# Fitting a nanobody to a methionyl-tRNA formyltransferase-like protein

A histidine stands on a helix of our target, a methionyl-tRNA formyltransferase-like protein from Pseudomonadota, and three aromatic side chains of the starting nanobody gather around it. All structures and binding effects here are computed estimates, untested by experiment.

Target sequence: MDQFDETLRKATANLKENYFQLPIAGSEKVTYRERVYCYELYHQMRVHWPKESMYSLCGEIDKGGHPLVRGNGLDNLKPDFLVHVPGTMDENYLVMEVKPGNCSSKGIAKDIETLNAFVQHANYQRAILLIYGTTLDNLSKRVQNELQRANGEVEIWTHNTCLFSASREG

Starting nanobody: EVQLVESGGGLVQAGGSLRLSCAASGSILNSLFVGWYRQAPGKQRVVVASIIAGSLLYYSNSVKGRFTISRDNAKNTVYLQMNSLKPEDTAVYYCWLFRVGEGDYWGQGTQVTVSS

Structure prediction before any mutation:
Amino acid sequence: MDQFDETLRKATANLKENYFQLPIAGSEKVTYRERVYCYELYHQMRVHWPKESMYSLCGEIDKGGHPLVRGNGLDNLKPDFLVHVPGTMDENYLVMEVKPGNCSSKGIAKDIETLNAFVQHANYQRAILLIYGTTLDNLSKRVQNELQRANGEVEIWTHNTCLFSASREG
Amino acid sequence: EVQLVESGGGLVQAGGSLRLSCAASGSILNSLFVGWYRQAPGKQRVVVASIIAGSLLYYSNSVKGRFTISRDNAKNTVYLQMNSLKPEDTAVYYCWLFRVGEGDYWGQGTQVTVSS
Repeated sequence: MDQFDETLRKATANLKENYFQLPIAGSEKVTYRERVYCYELYHQMRVHWPKESMYSLCGEIDKGGHPLVRGNGLDNLKPDFLVHVPGTMDENYLVMEVKPGNCSSKGIAKDIETLNAFVQHANYQRAILLIYGTTLDNLSKRVQNELQRANGEVEIWTHNTCLFSASREG
Repeated sequence: EVQLVESGGGLVQAGGSLRLSCAASGSILNSLFVGWYRQAPGKQRVVVASIIAGSLLYYSNSVKGRFTISRDNAKNTVYLQMNSLKPEDTAVYYCWLFRVGEGDYWGQGTQVTVSS
């Protein structure tokens, strides 16, 4: 059994509805705030992280650190999550990108390109694209086609609602 | 649209050192990877070292502890300090960067030859 998969399922099962959507000031509609989901996912994964693991989780909090210092051009380059041994990249286990359910096919394609580059150029063993707030069938046809082309190289996971854990597709 | 020019290669005896430089014609800040590959005669081009997402450092096992990658963002320059050189380090060394949405950019290569 892969301990990361169990950790991801436990962490996503503990994400409350508020982290899927946030109200926008001055708007009656709520929207997906990927950063808010990822901060809580990072927290929950840390809570469930195996104490004996040789791997460290690098996540959203490491993208530019404190909010007052974020905004340099490098923050947008980092994937949402990395699982590796600190100090070198020789023990590179997993890279993960997270997208909300209203994602575009262009955004998906960029994330898949990033994930493939980590596998190809940095020897990451696993690559995950996690899409939250939807099921696979509820995504646009264009997005579904993009995901289908990537499957087998990049693992596709979905996290429908706060009532479920994330699950691997296919 | 990014041009990469390597310099600093040459002939050196085993145990010696070389410093490679790679000048980029534009900013390297938007590059997911920037670093160095090498290609030995009759072999495939393989990664040597890279700076990933602006801060993560990668070294192949064959060079770890002997080579140091660094960059100067203000000069759009990437460096490879190569110490304790061995004959098996003989190769053409390529500066390289990768940008999401654009792909790979390669320099012309610089020959490093390590004699015994």

Numbering runs sequentially along each chain, without an antibody scheme. The histidine is target H121, met by binder F33, Y37 and W96. Binder L32 lies against target L77, T114 and F118, while binder Y58 reaches the target loop residues M89 and N123. Each design makes substitutions in the current lead, initially this nanobody.

## Design 1

Problem: What do S31A and V34I in CDR1 do alongside E102Q in CDR3?

Solution: Predicted affinity holds about level, and the current lead stays. Before and after, position 31 only grazes target L77, position 102 grazes target E113, and position 34 has no lasting partner. These positions probably contribute little directly.

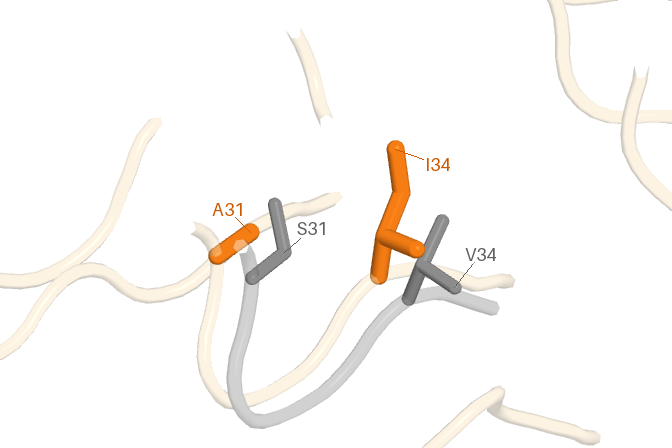
S31A and V34I, with old side chains gray and new ones orange; target residues, blue in close-ups, are too distant to appear here. Only one of the repeated predictions is pictured each time, with dashes for its possible hydrogen bonds; a bond that most other predictions lack is treated as absent in the text.

## Design 2

Problem: How do L57G and Y58R in CDR2 fare with G101S in CDR3?

Solution: Predicted affinity falls. Arginine keeps tyrosine's contact with target M89, reaches H84, and trades the N123 hydrogen bond for bonds to N92, Y124 and the T88 backbone. Serine adds a bond to target E113. However, the pose shifts, parting binder L32 from target T114 and binder F98 from target E113. Extra hydrogen bonds need not make a better interface.

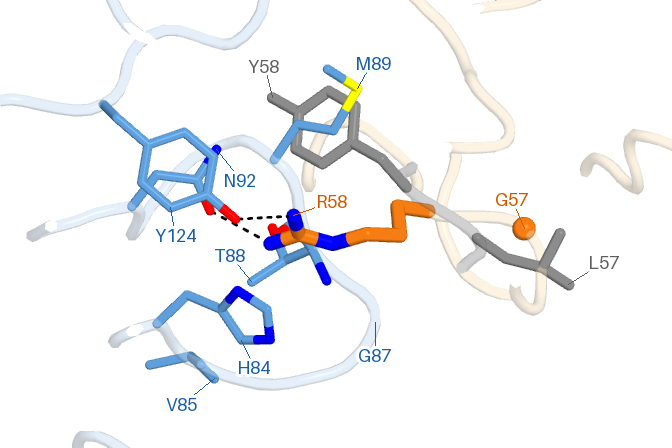
Y58R and L57G near target H84, T88, M89, N92 and Y124, with the old binder laid onto the new pose.

## Design 3

Problem: What happens when CDR3 takes the larger side chains of F98Y and V100L?

Solution: The design roughly matches the current lead in silico and is not kept. Tyrosine retains target A117, adds H121, and replaces packing against E113 with a hydrogen bond. Leucine extends valine's reach from target K110 to E113 and T114. The cost of stripping water from polar groups may offset these gains.

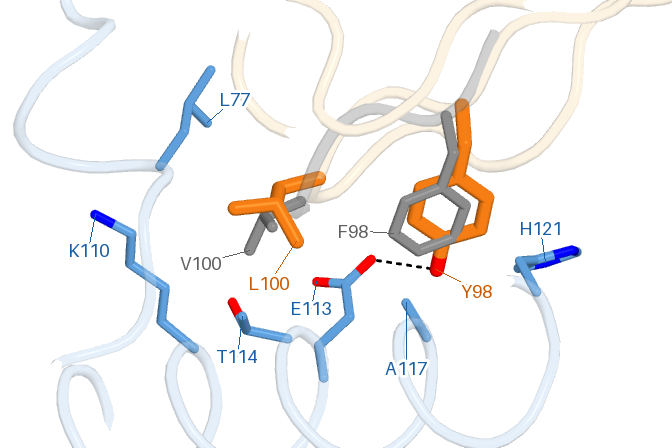
F98Y and V100L beside target K110, E113, T114, A117 and H121.

## Design 4

Problem: And if V100L comes with Y59M in CDR2?

Solution: Expected affinity hardly moves, so neither is retained. Leucine again adds target E113 and T114. Binder Y59 only skims target D90, and methionine does little more, brushing M89 as well.

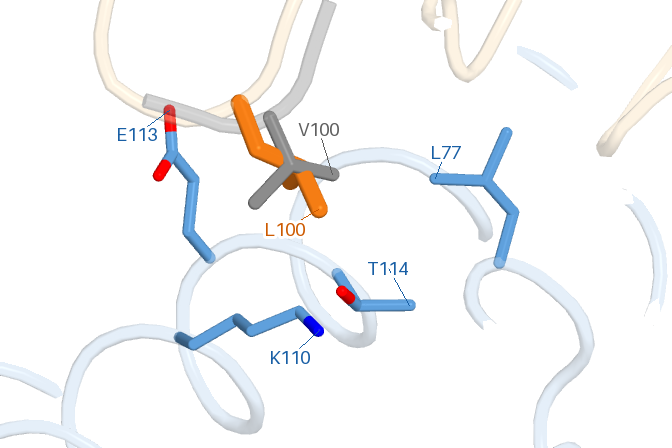
V100L among target L77, K110, E113 and T114.

## Design 5

Problem: What would you expect from S31G in CDR1 with L56F in CDR2?

Solution: The pair is expected to reduce affinity. Binder L56 merely brushes target L82 and M89, whereas phenylalanine settles against target C58, L82 and H84. Position 31 stays at the fringe of target L77. The contacts do not explain the decline.

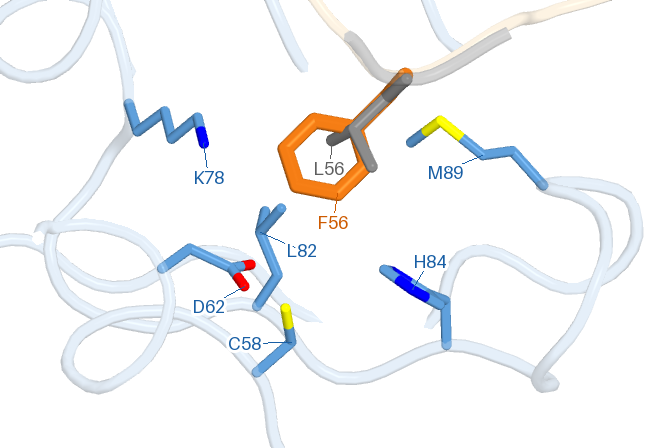
L56F near target C58, L82, H84 and M89.

## Design 6

Problem: What follows from one hydrophobic exchange in each CDR: L32I, L57M and F98L?

Solution: Predicted affinity falls steeply, and the nanobody cannot be placed reliably, leaving its new contacts unknown. In the current lead, L32 meets target L77, T114 and F118, binder F98 meets target E113 and A117, and binder L57 is peripheral. Altered branching at 32 or the missing ring at 98 could spoil the fit against the helices.

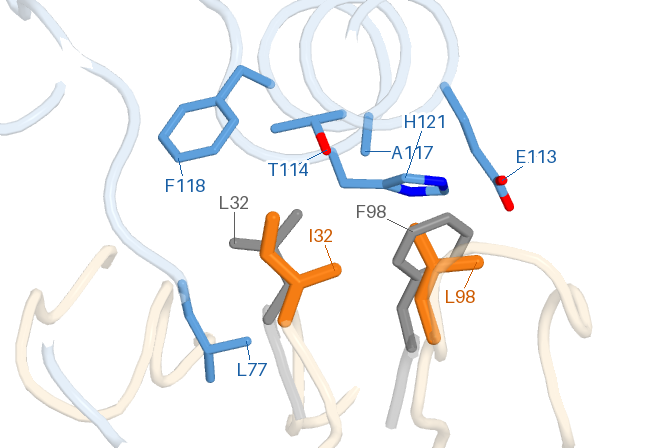
L32I and F98L with target L77, E113, T114, A117 and F118.

## Design 7

Problem: How does the interface respond to different rings, F33W in CDR1 and Y58H in CDR2?

Solution: This design badly underperforms in silico, with no dependable binding geometry. Tryptophan may be too large for phenylalanine's place among target A117, F118 and H121. Histidine may also fail to replace tyrosine against target M89 and N123, and we cannot separate the two effects.

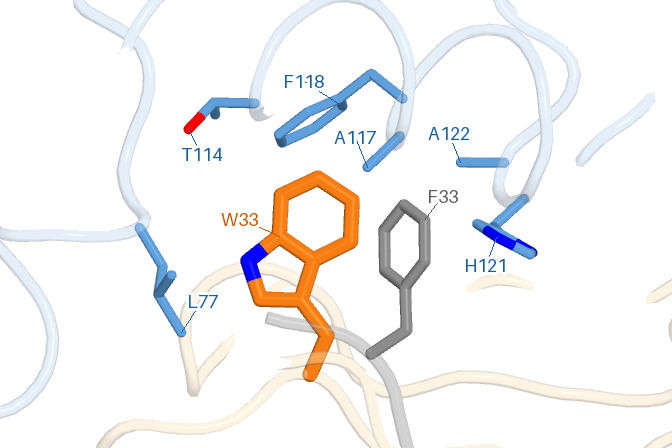
F33W beside target A117, F118 and H121.

## Design 8

Problem: What comes of L29S in CDR1 together with Y58M in CDR2?

Solution: Predicted affinity rises, and this becomes the current lead. Serine largely gives up leucine's contact with target L74. Methionine loses tyrosine's bond to target N123 but lies against both H84 and M89. Binder Y59 now forms backbone-to-backbone hydrogen bonds with target G87 and M89, and the binder N61 backbone bonds to target D90. A flexible side chain at 58 plausibly lets the backbones pair, although L29S may contribute.

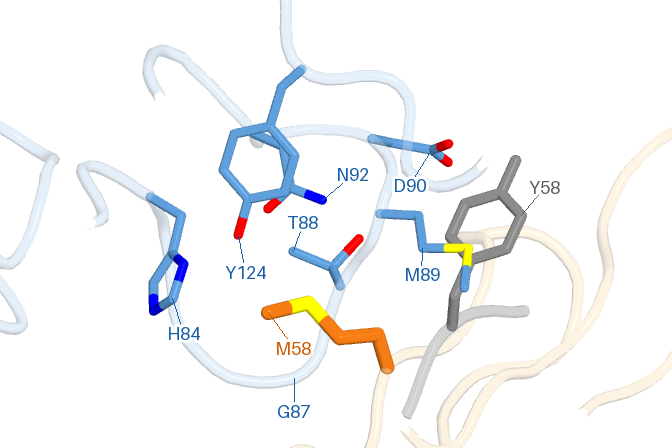
Y58M among target H84, G87, M89 and D90.

## Design 9

Problem: With S29 in place, what do M58Y and F98Y do?

Solution: Together they lower predicted affinity. Binder Y98 again bonds to target E113 and meets A117 and H121. Tyrosine at 58 leaves target H84 and M89 for A122, and binder Y59 loses its backbone bonds to target G87 and M89. Since F98Y is tolerated in design 3, position 58 is the likelier cause.

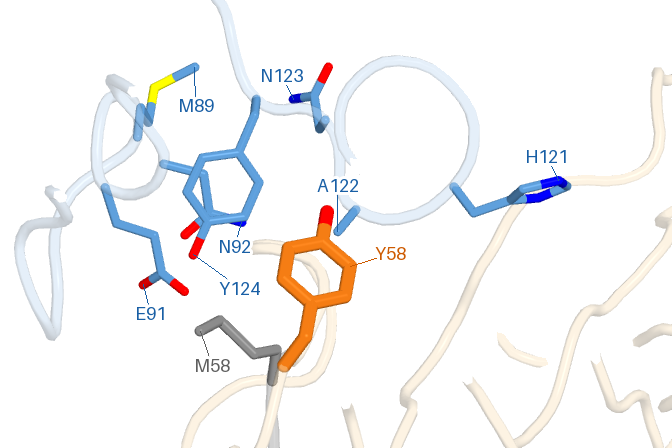
M58Y near target M89, A122 and N123.

## Design 10

Problem: Where do L57G and M58L in CDR2, plus D104N in CDR3, take us?

Solution: The combination underperforms the current lead in silico. Position 104 keeps its hydrogen bond to target H121, while glycine loses a faint contact with target G87. Leucine retains target M89 but swaps H84 for G87, and binder Y59 loses its backbone bond to that glycine. Hydrophobicity alone may be insufficient at 58, or G57 may loosen CDR2.

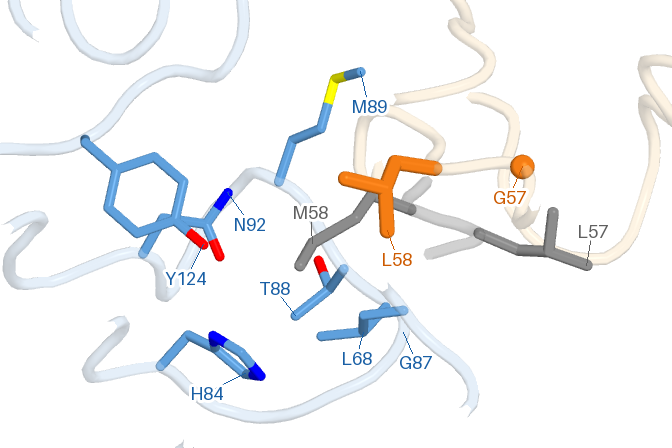
M58L and L57G beside target H84, G87 and M89.

## Design 11

Problem: What is the effect of L57S in CDR2 with G101P in CDR3?

Solution: Predicted affinity is essentially unchanged, and design 8 remains the current lead. Proline has no amide hydrogen and loses glycine's backbone bond to target E113. Serine, like leucine, only skims target G87. Elsewhere, binder S50 gains target M89 and binder M58 gains target G87 and T88, perhaps compensating for losses around CDR3.

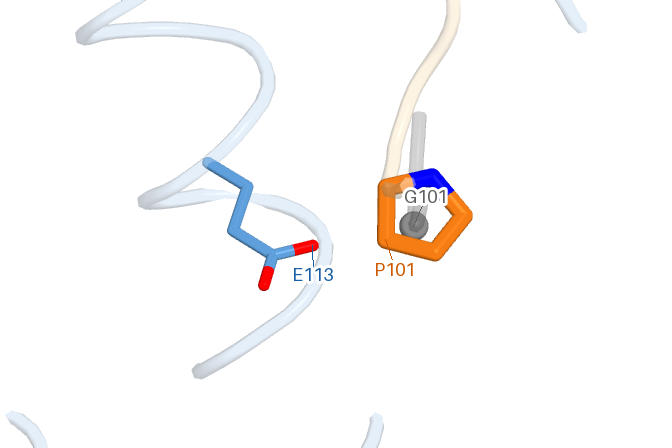
G101P next to target E113.

## Design 12

Problem: How do L32F in CDR1 and Y59V in CDR2 perform?

Solution: They are expected to reduce affinity sharply, and no trustworthy complex emerges. Phenylalanine may crowd leucine's space by target L77 and F118. Valine could also disturb the backbone pairing of position 59 with target G87 and M89.

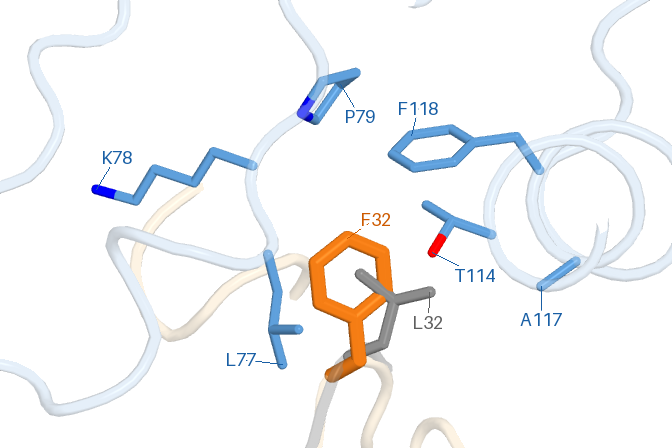
L32F among target L77, T114 and F118.

## Design 13

Problem: What about smaller side chains, L32A and L56V, combined with F98Y?

Solution: Predicted affinity plunges, and the binding mode is uncertain. Alanine probably cannot fill leucine's space by target L77 and F118. Binder L56 only grazes target L82 in the current lead, and F98Y is tolerated in design 3. Suspicion therefore rests on position 32, though it never changes alone.

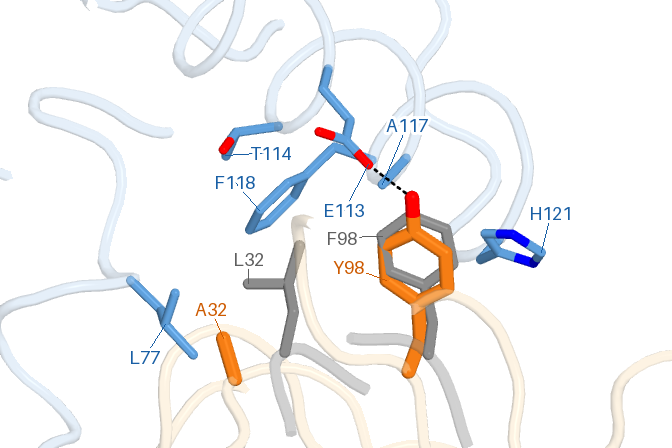
F98Y and L32A with target L77, E113, F118 and H121.

## Design 14

Problem: What happens if S29L restores the CDR1 leucine while CDR2 takes L56Q?

Solution: Modelled affinity drops. Leucine does not recover target L74 and merely brushes L77. Glutamine exchanges a faint contact with target L82 for packing against M89, which binder V47 loses. Binder M58 also leaves target H84, and binder Y59 loses its bond to target G87, suggesting a poorer fit along the loop.

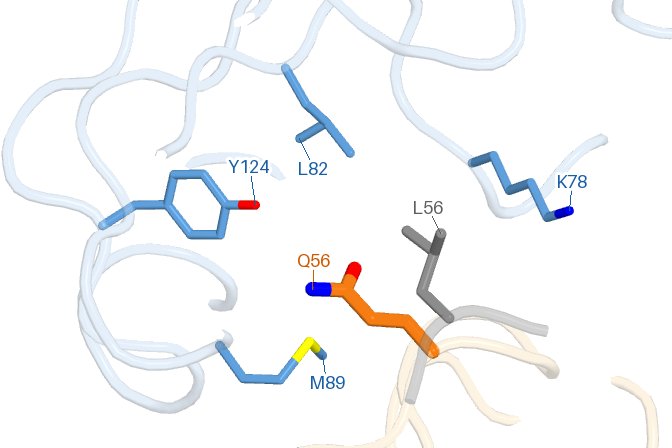
L56Q near target K78, L82, M89 and Y124.

## Design 15

Problem: How does F98Y fare when its partner is L57F in CDR2?

Solution: This design outperforms design 8 in silico and becomes the current lead. Tyrosine again turns packing against target E113 into a hydrogen bond and adds H121. Position 57 still only grazes target G87, but binder M58 now rests against that glycine and binder S50 against target M89. F57 may help seat CDR2 indirectly, though neither substitution is tested alone.

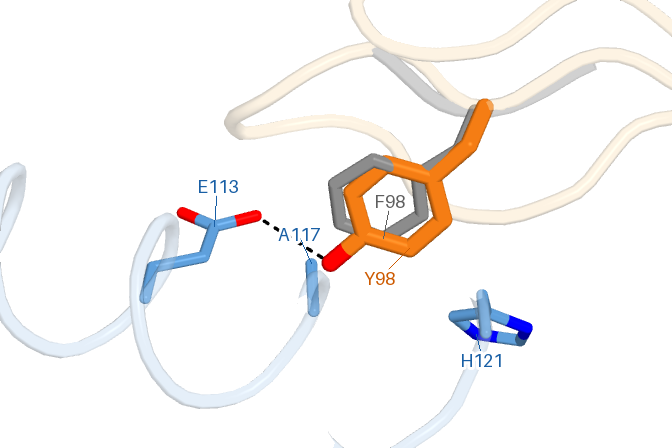
F98Y beside target E113, A117 and H121.

## Design 16

Problem: What do Y59M and V100L do in this background, joined by D104S in CDR3?

Solution: The trio is expected to enhance affinity and is carried forward. Methionine preserves tyrosine's backbone bonds to target G87 and M89, so these need no ring. Leucine keeps target E113 and trades K110 for T114, while position 104 remains marginal to target H121. Binder I52 gains target M89, although binder Y98 loses its bond to target E113. Because Y59M with V100L is neutral in design 4, the gain may depend on D104S or on substitutions adopted since.

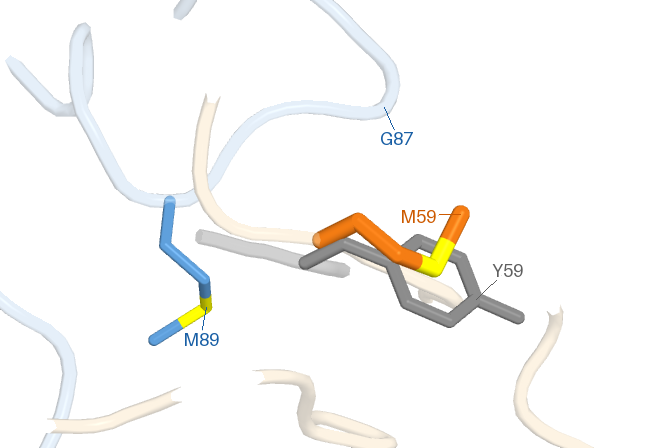
Y59M alongside target G87 and M89.

## Design 17

Problem: What results when M58Y and L100V restore two starting residues?

Solution: Predicted affinity falls a long way. Methionine spans target H84, G87, T88 and M89, whereas tyrosine keeps only M89, from which binder V47, S50 and I52 all withdraw. Valine trades target T114 for K110. New hydrogen bonds to target K78 and E113 apparently cannot make up for the lost packing.

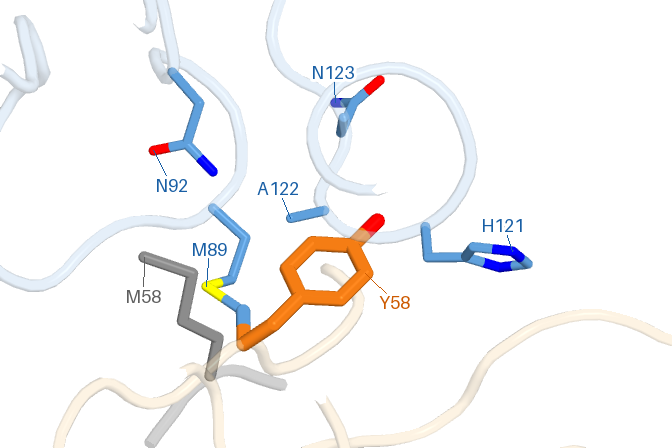
M58Y near target M89, A122 and N123, with the old binder laid onto the new pose.

## What this target wants

Design 16 is the best overall and far outperforms the starting nanobody in silico, with a confidently modelled interface. It carries L29S, L57F, Y58M, Y59M, F98Y, V100L and D104S.

Final sequence: EVQLVESGGGLVQAGGSLRLSCAASGSISNSLFVGWYRQAPGKQRVVVASIIAGSLFMMSNSVKGRFTISRDNAKNTVYLQMNSLKPEDTAVYYCWLYRLGEGSYWGQGTQVTVSS

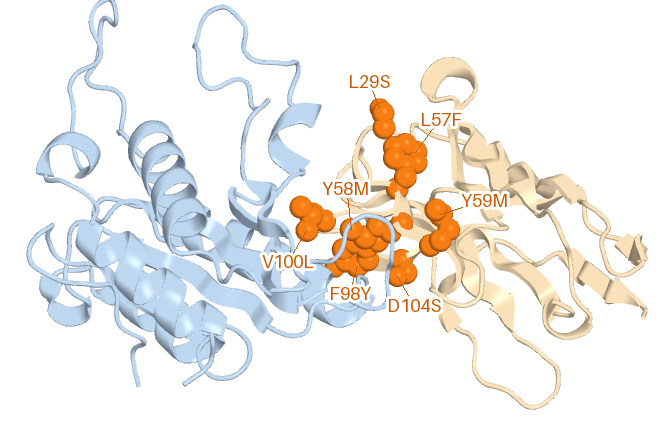
The final complex, with the target pale blue, the binder pale orange and side chains that differ from the start as orange spheres.

Against the target's helices, the predictions favor closely fitted hydrophobic side chains: leucine at 32 for target L77 and F118, phenylalanine at 33 for target A117, F118 and H121, and aromatics at 96 and 98 around that histidine. Leucine at 100 covers target E113 and T114.

Along the target's loop, they favor flexible, unbranched methionine at 58, a backbone at 59 paired with target G87 and M89, and binder V47, S50 and I52 enclosing target M89.

They disfavor designs that replace L32, enlarge F33, put glycine at 57, or bring a ring, branch or charge to 58. Every design that alters L56 also underperforms in silico. These preferences are inferred from grouped substitutions, but they suggest that extra side-chain hydrogen bonds are a poor trade for snug packing and paired backbones.